Biochemist: The target is a DUF3887 domain-containing protein from Enterobacterales: MRKIIKGMLVVSLFATATSAFAVGDPDANFAKTDCNSPKVRAMLIESYNDLLKSQNAEFTAIDAYDQKTVKGGLNVLTCYGTYEFSDGDKLAVTYKLYKNSLGQFINFFEPDE

The starting nanobody, numbered sequentially along its chain, is: EVQLVESGGGLVQAGGSLRLFCAASGFTVSDYVMAWLRQAPGKRREWVAYIKSDGTTNYADSVRDRFTISRDNAKNTVSLQMNSLKPEDTAIYFCAAYYEDDDTNFPIGNFYDHWGQGTQVTVSS

The predicted pose of the binder on its target:
Amino acid sequence: MRKIIKGMLVVSLFATATSAFAVGDPDANFAKTDCNSPKVRAMLIESYNDLLKSQNAEFTAIDAYDQKTVKGGLNVLTCYGTYEFSDGDKLAVTYKLYKNSLGQFINFFEPDE
Amino acid sequence: EVQLVESGGGLVQAGGSLRLFCAASGFTVSDYVMAWLRQAPGKRREWVAYIKSDGTTNYADSVRDRFTISRDNAKNTVSLQMNSLKPEDTAIYFCAAYYEDDDTNFPIGNFYDHWGQGTQVTVSS
Repeated sequence: MRKIIKGMLVVSLFATATSAFAVGDPDANFAKTDCNSPKVRAMLIESYNDLLKSQNAEFTAIDAYDQKTVKGGLNVLTCYGTYEFSDGDKLAVTYKLYKNSLGQFINFFEPDE
Repeated sequence: EVQLVESGGGLVQAGGSLRLFCAASGFTVSDYVMAWLRQAPGKRREWVAYIKSDGTTNYADSVRDRFTISRDNAKNTVSLQMNSLKPEDTAIYFCAAYYEDDDTNFPIGNFYDHWGQGTQVTVSS
């Protein structure tokens, strides 16, 4: 499947805290967050590209659109929508952000199937 | 163009005090959540403090009761008073800002709109 070639299948066990998250980050409440807002869409693109860079991918995410807010609350955000990549491919991906028991924000991307 | 410029860093003995300043241009600091973060060599960046548009403040446990964040609307600046400094406070200190649309309060990761370049603080034993 071409999904594996894109490096978009990230097992949740490998979706550790990225350099974008600070140690001891304060609580964040996503209850009013709109995943399709320009600010969240920009964050999704940047976060995906942080992941792709860490995997030495030769392509980038260039858009994240039609995003649905699946879950939003204290220290939790789940977005689902379409990502477009620099090679023209598109994929539906679930983004999850939560705070672990050590107080660290963890995020990961989970492509459909 | 939006800019954040930190100043006031330097070398200080343990137990001493230092005051950092963050000057903003291109936006009004009182309309933003303003934050201080720091990064020591070889370590991950650490959140230090924020001040919300309504004046509410919060601090990391490691600096609570020693550091005070404040805002000067007339000068369009935010400052960080650092007292009882310890060698572990040695880091580059960054000012960051994000526009608070609603009652959201999550200045984390890629949500920050603007960053400064940082100012070095060194606490010698």

Structural biologist: The structures are computed, so every effect on binding is a prediction rather than a measurement.

Biochemist: What does N110S/F111V do in the binder's CDR3?

Structural biologist: It ranks far worse than the start. Binder N110 hydrogen-bonds to target S47 and D50 and lies against M43 and E46, while binder F111 meets target F30 and M43. The variant has no reliable placement. Shorter side chains may fall short of these partners, though neither substitution is isolated.

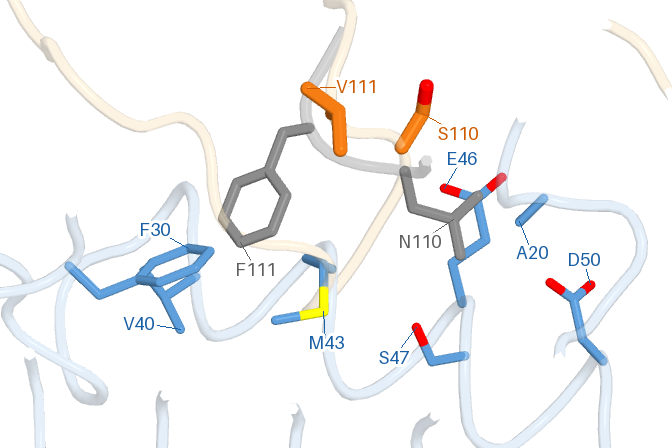
N110S/F111V overlaid on the earlier pose, with old side chains gray, new ones orange, and target residues including F30, M43, S47 and D50 blue. The close-ups each come from a single predicted structure, whose polar contacts are dashed; the text counts only contacts that most of the models share.

Biochemist: And D102E/F106Y, in the same loop?

Structural biologist: That ranks better and becomes the working design. Position 102 loses a marginal contact with target K32, tyrosine keeps phenylalanine's packing against target A28 and F30, and binder N110 gains target A20. Which substitution helps is unclear.

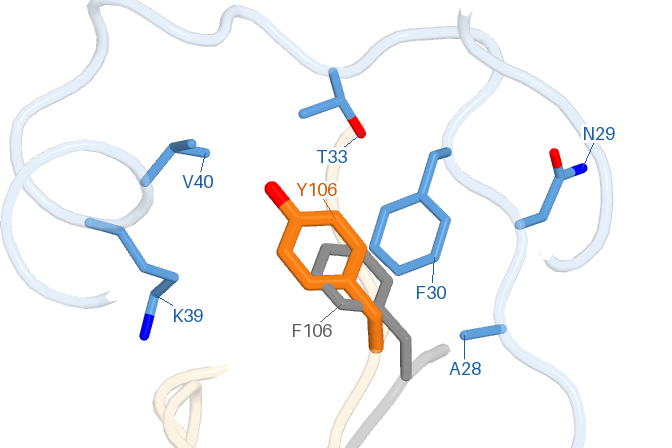
F106Y beside target A28 and F30.

Biochemist: How does N105D/N110Y fare?

Structural biologist: It ranks far lower, without a dependable pose. Binder N105 only grazes target N29, whereas N110 hydrogen-bonds to target S47 and D50. A bulky ring may not fit where that small amide does, although the new charge at 105 could also matter.

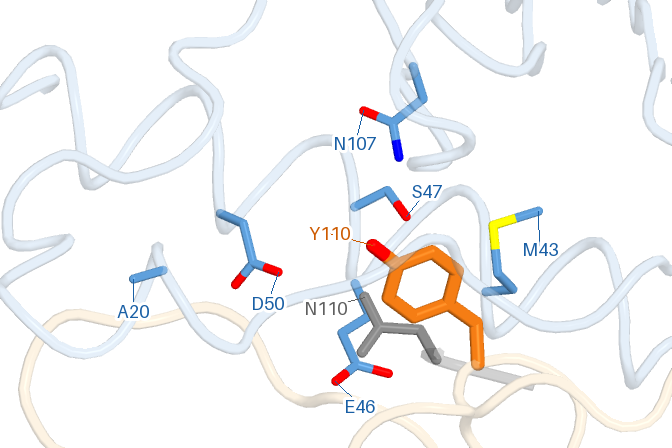
N110Y with target M43, E46, S47 and D50.

Biochemist: What about I108P/F111I?

Structural biologist: By the score it is far inferior, and its placement is uncertain. Binder I108 rests against target F21, D25, P26 and F105, and binder F111 against target F21, F30 and M43. Proline restricts the backbone and isoleucine lacks the broad ring, so either could spoil this largely hydrophobic fit.

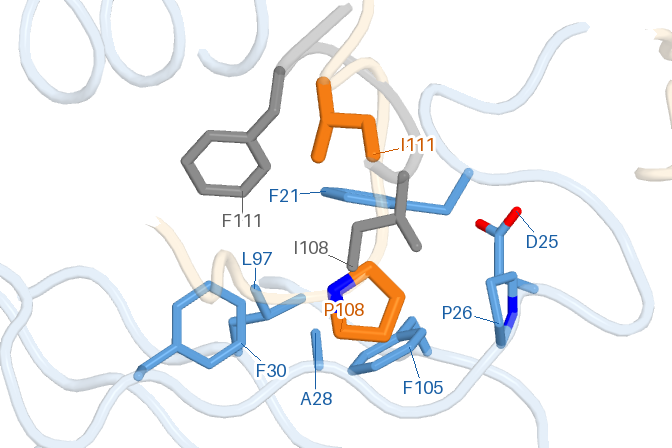
I108P/F111I overlaid on the earlier pose, with target F21, P26, F30 and F105.

Biochemist: What happens with P107Q alone?

Structural biologist: It ranks far worse, with no convincing complex. Binder P107 just brushes target P26, so contacts hardly explain this. Its rigid ring may hold CDR3 in shape.

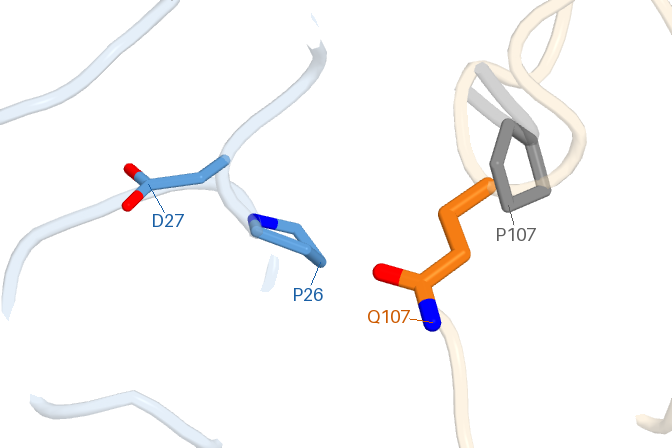
P107Q near target P26 and D27.

Biochemist: And Y98F/G109P?

Structural biologist: The pair ranks far lower and cannot be placed reliably. In CDR3, Y98 leans on target K39, while G109 skims target A20, F21 and D25. Proline may forbid a turn that glycine allows, but losing tyrosine's hydroxyl could contribute.

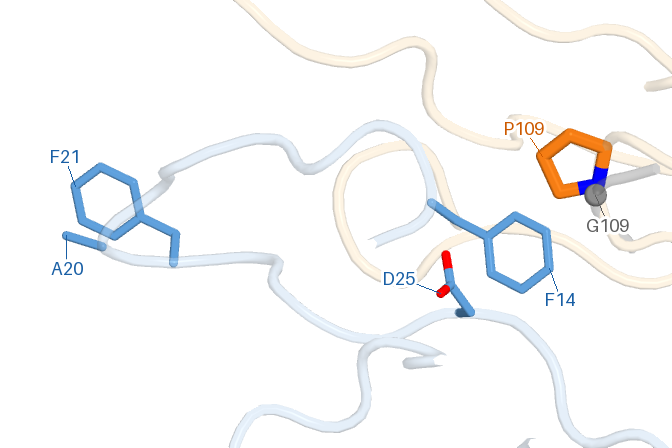
G109P with target A20, F21 and D25.

Biochemist: What comes of T104D/Y106F?

Structural biologist: It ranks higher and is carried forward. Neither residue at CDR3 position 104 touches the target steadily, and the restored phenylalanine still meets target A28 and F30, suggesting the hydroxyl is dispensable. Binder I108 gains target A28, while binder N110 loses target A20. These shifts don't single out a cause.

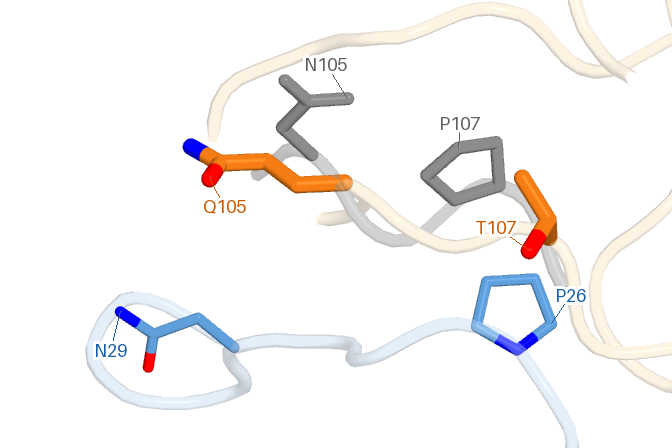
N105Q/P107T near target P26 and N29.

Biochemist: Before that substitution pair enters the working design, there is a round with N105Q/P107T. How does it compare with the D102E/F106Y design?

Structural biologist: It is far inferior by the score, with no trustworthy pose, and is not kept. Binder N105 and P107 only lightly touch target N29 and P26, respectively. Losing proline's rigidity is again plausible, though not isolated here. The following rounds build on the T104D/Y106F design.

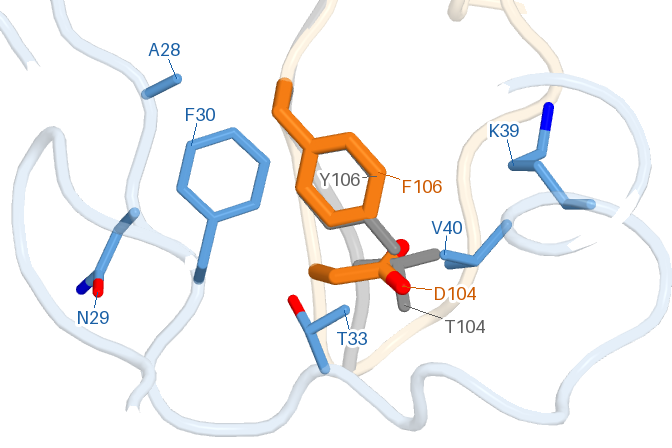
T104D/Y106F with target A28, F30, T33 and K39.

Biochemist: What does Y50F/I108L do?

Structural biologist: It ranks far worse, leaving the pose unresolved. Y50, in CDR2, sits against target P26, which binder I108 also contacts along with target F21, D25, A28 and F105. Both substitutions are conservative, so the hydroxyl or isoleucine's particular branching may matter.

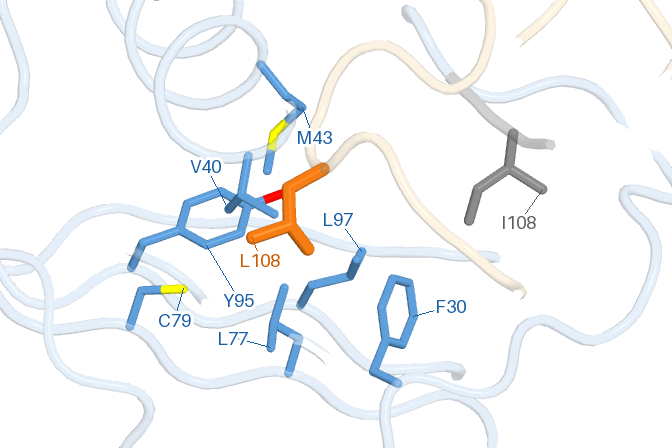
I108L overlaid on the earlier pose, with target F30, V40, M43 and L97.

Biochemist: And Y99E/I108P?

Structural biologist: This ranks far lower, with no credible placement. Binder Y99 has only a glancing contact with target K39. Glutamate might complement that lysine, but any benefit is hidden in a pair that also replaces the well-packed I108.

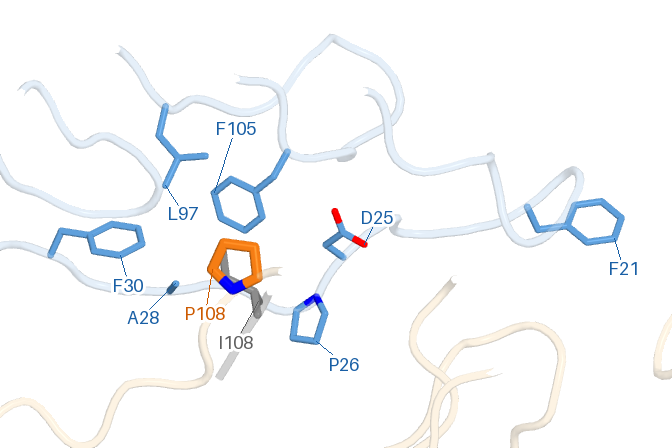
I108P with target F21, D25, P26 and F105.

Biochemist: How about G109N?

Structural biologist: By the score it is far inferior, and no clear pose emerges. Glycine makes little contact with target A20, F21 and D25. As with proline here, the inference is that the loop needs glycine's small size or backbone freedom.

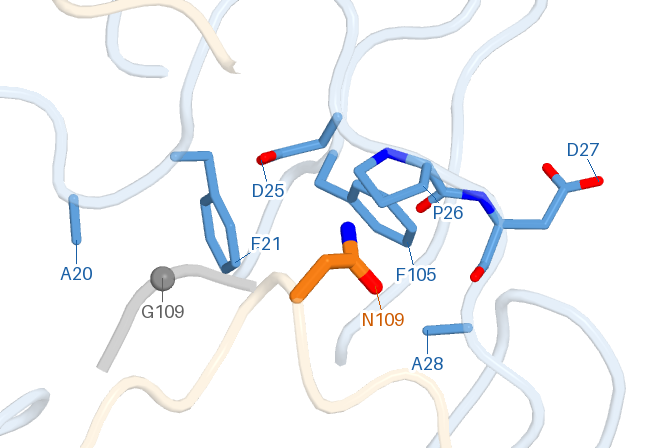
G109N overlaid on the earlier pose, with target A20, F21 and D25.

Biochemist: Where does F106L/N110Y land?

Structural biologist: It ranks far worse and lacks a settled pose. It removes both the ring against target A28 and F30 and the amide bonded to target S47 and D50. Either loss could be responsible.

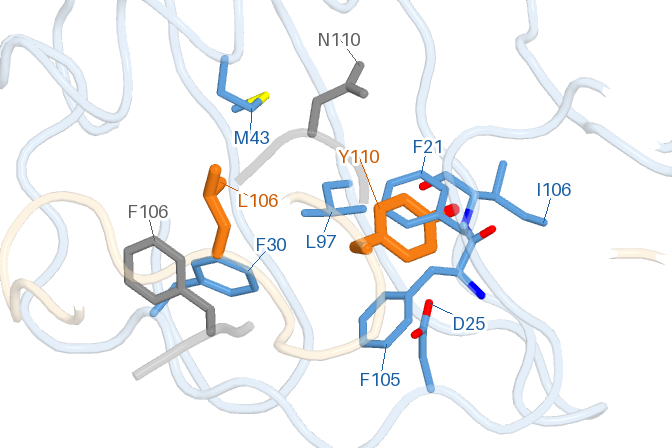
F106L/N110Y overlaid on the earlier pose, with target F21, F30 and M43.

Biochemist: And N110Y/D113Q?

Structural biologist: That ranks far lower, with the complex poorly defined. Besides replacing the amide at 110, it neutralizes CDR3's D113, which forms a salt bridge with target K39. Every pair containing N110Y fares badly, which casts suspicion on it without isolating it.

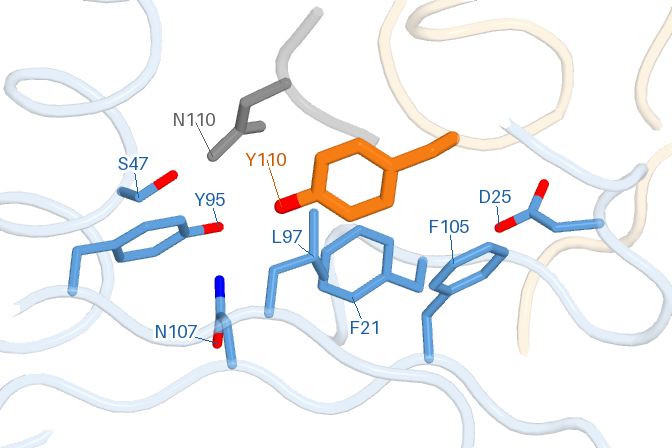
N110Y overlaid on the earlier pose, with target F21, S47 and F105.

Biochemist: What about D103W/N110K?

Structural biologist: It is far inferior by the score, with no dependable placement. Tryptophan cannot reproduce binder D103's salt bridge with target K32. Lysine might seem suited to target E46 and D50, but may be too long to replace asparagine's hydrogen bonds.

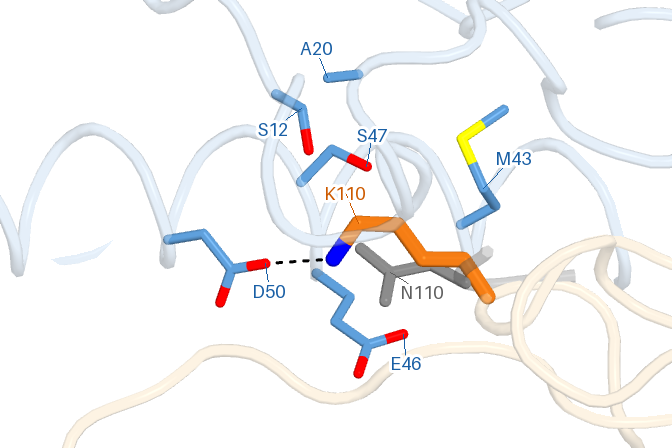
N110K with target E46, S47 and D50.

Biochemist: What does Y98Q do?

Structural biologist: It ranks better and is kept. Tyrosine's packing against target K39 disappears, and glutamine makes no lasting target contact. That lysine instead gains a backbone-mediated hydrogen bond with binder D104 and packing from binder F111, while losing its salt bridge to binder D113. Binder I108 also loses target A28. Removing the ring may let the loop settle more favorably around the lysine.

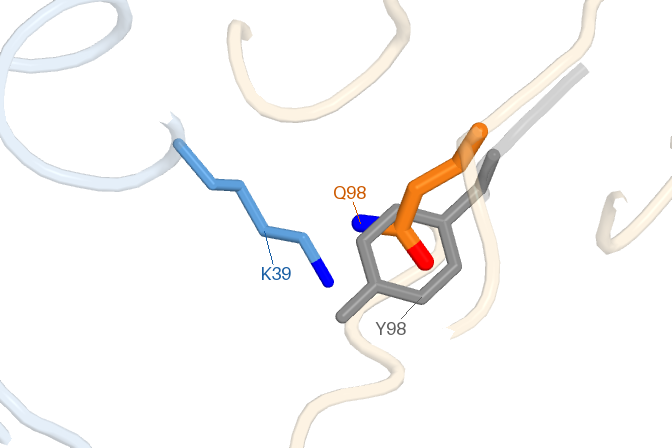
Y98Q beside target K39.

Biochemist: And Y50F/I108D?

Structural biologist: It ranks far worse, without a reliable pose. Aspartate puts a charge where isoleucine meets target F21, P26, F105 and the acidic D25, probably a poor match. Y50F also alters a side chain touching target P26, so the cause is not isolated.

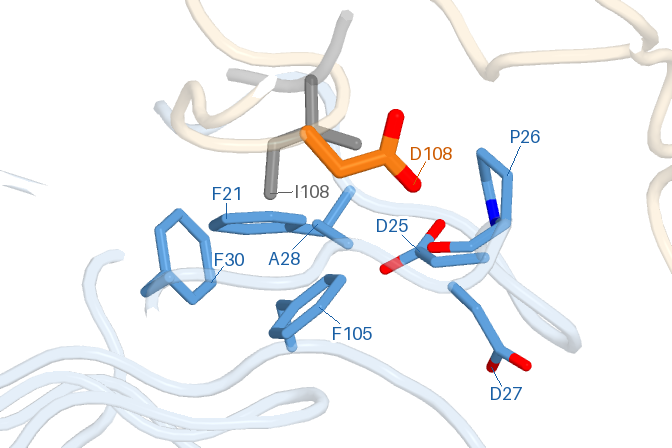
I108D with target F21, D25, P26 and F105.

Biochemist: Which design ranks highest overall?

Structural biologist: The one carrying Y98Q/D102E/T104D, which ranks far better than the start and has a confidently predicted interface: EVQLVESGGGLVQAGGSLRLFCAASGFTVSDYVMAWLRQAPGKRREWVAYIKSDGTTNYADSVRDRFTISRDNAKNTVSLQMNSLKPEDTAIYFCAAQYEDEDDNFPIGNFYDHWGQGTQVTVSS

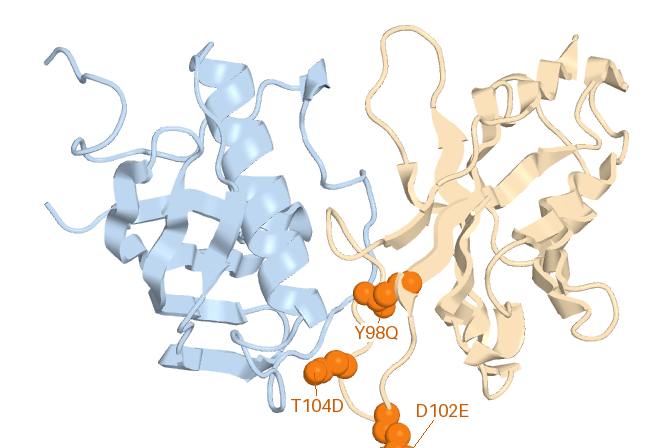
The final complex, with the target pale blue, the binder pale orange and side chains differing from the start as orange spheres.

Biochemist: What does this target want from a binder?

Structural biologist: The predictions favor a CDR3 with a hydrophobic center. Position 106 suits an aromatic ring against target A28 and F30, 108 an isoleucine against target F21, P26 and F105, and 111 a phenylalanine against target F30, K39, V40 and M43.

Around that center, they favor asparagine at 110 for target S47 and D50, aspartates at 103 and 104 for target K32 and T33, and glutamine over tyrosine at 98. Outside CDR3, binder R45 and W47 form backbone hydrogen bonds with target V23, while binder W47 and Y50 cover target P26.

They argue most directly against replacing binder P107 or G109, which seem to shape the loop despite little contact. They also disfavor proline, aspartate or even leucine at 108, serine, tyrosine or lysine at 110, and smaller side chains at 111, though that evidence comes entirely from paired substitutions.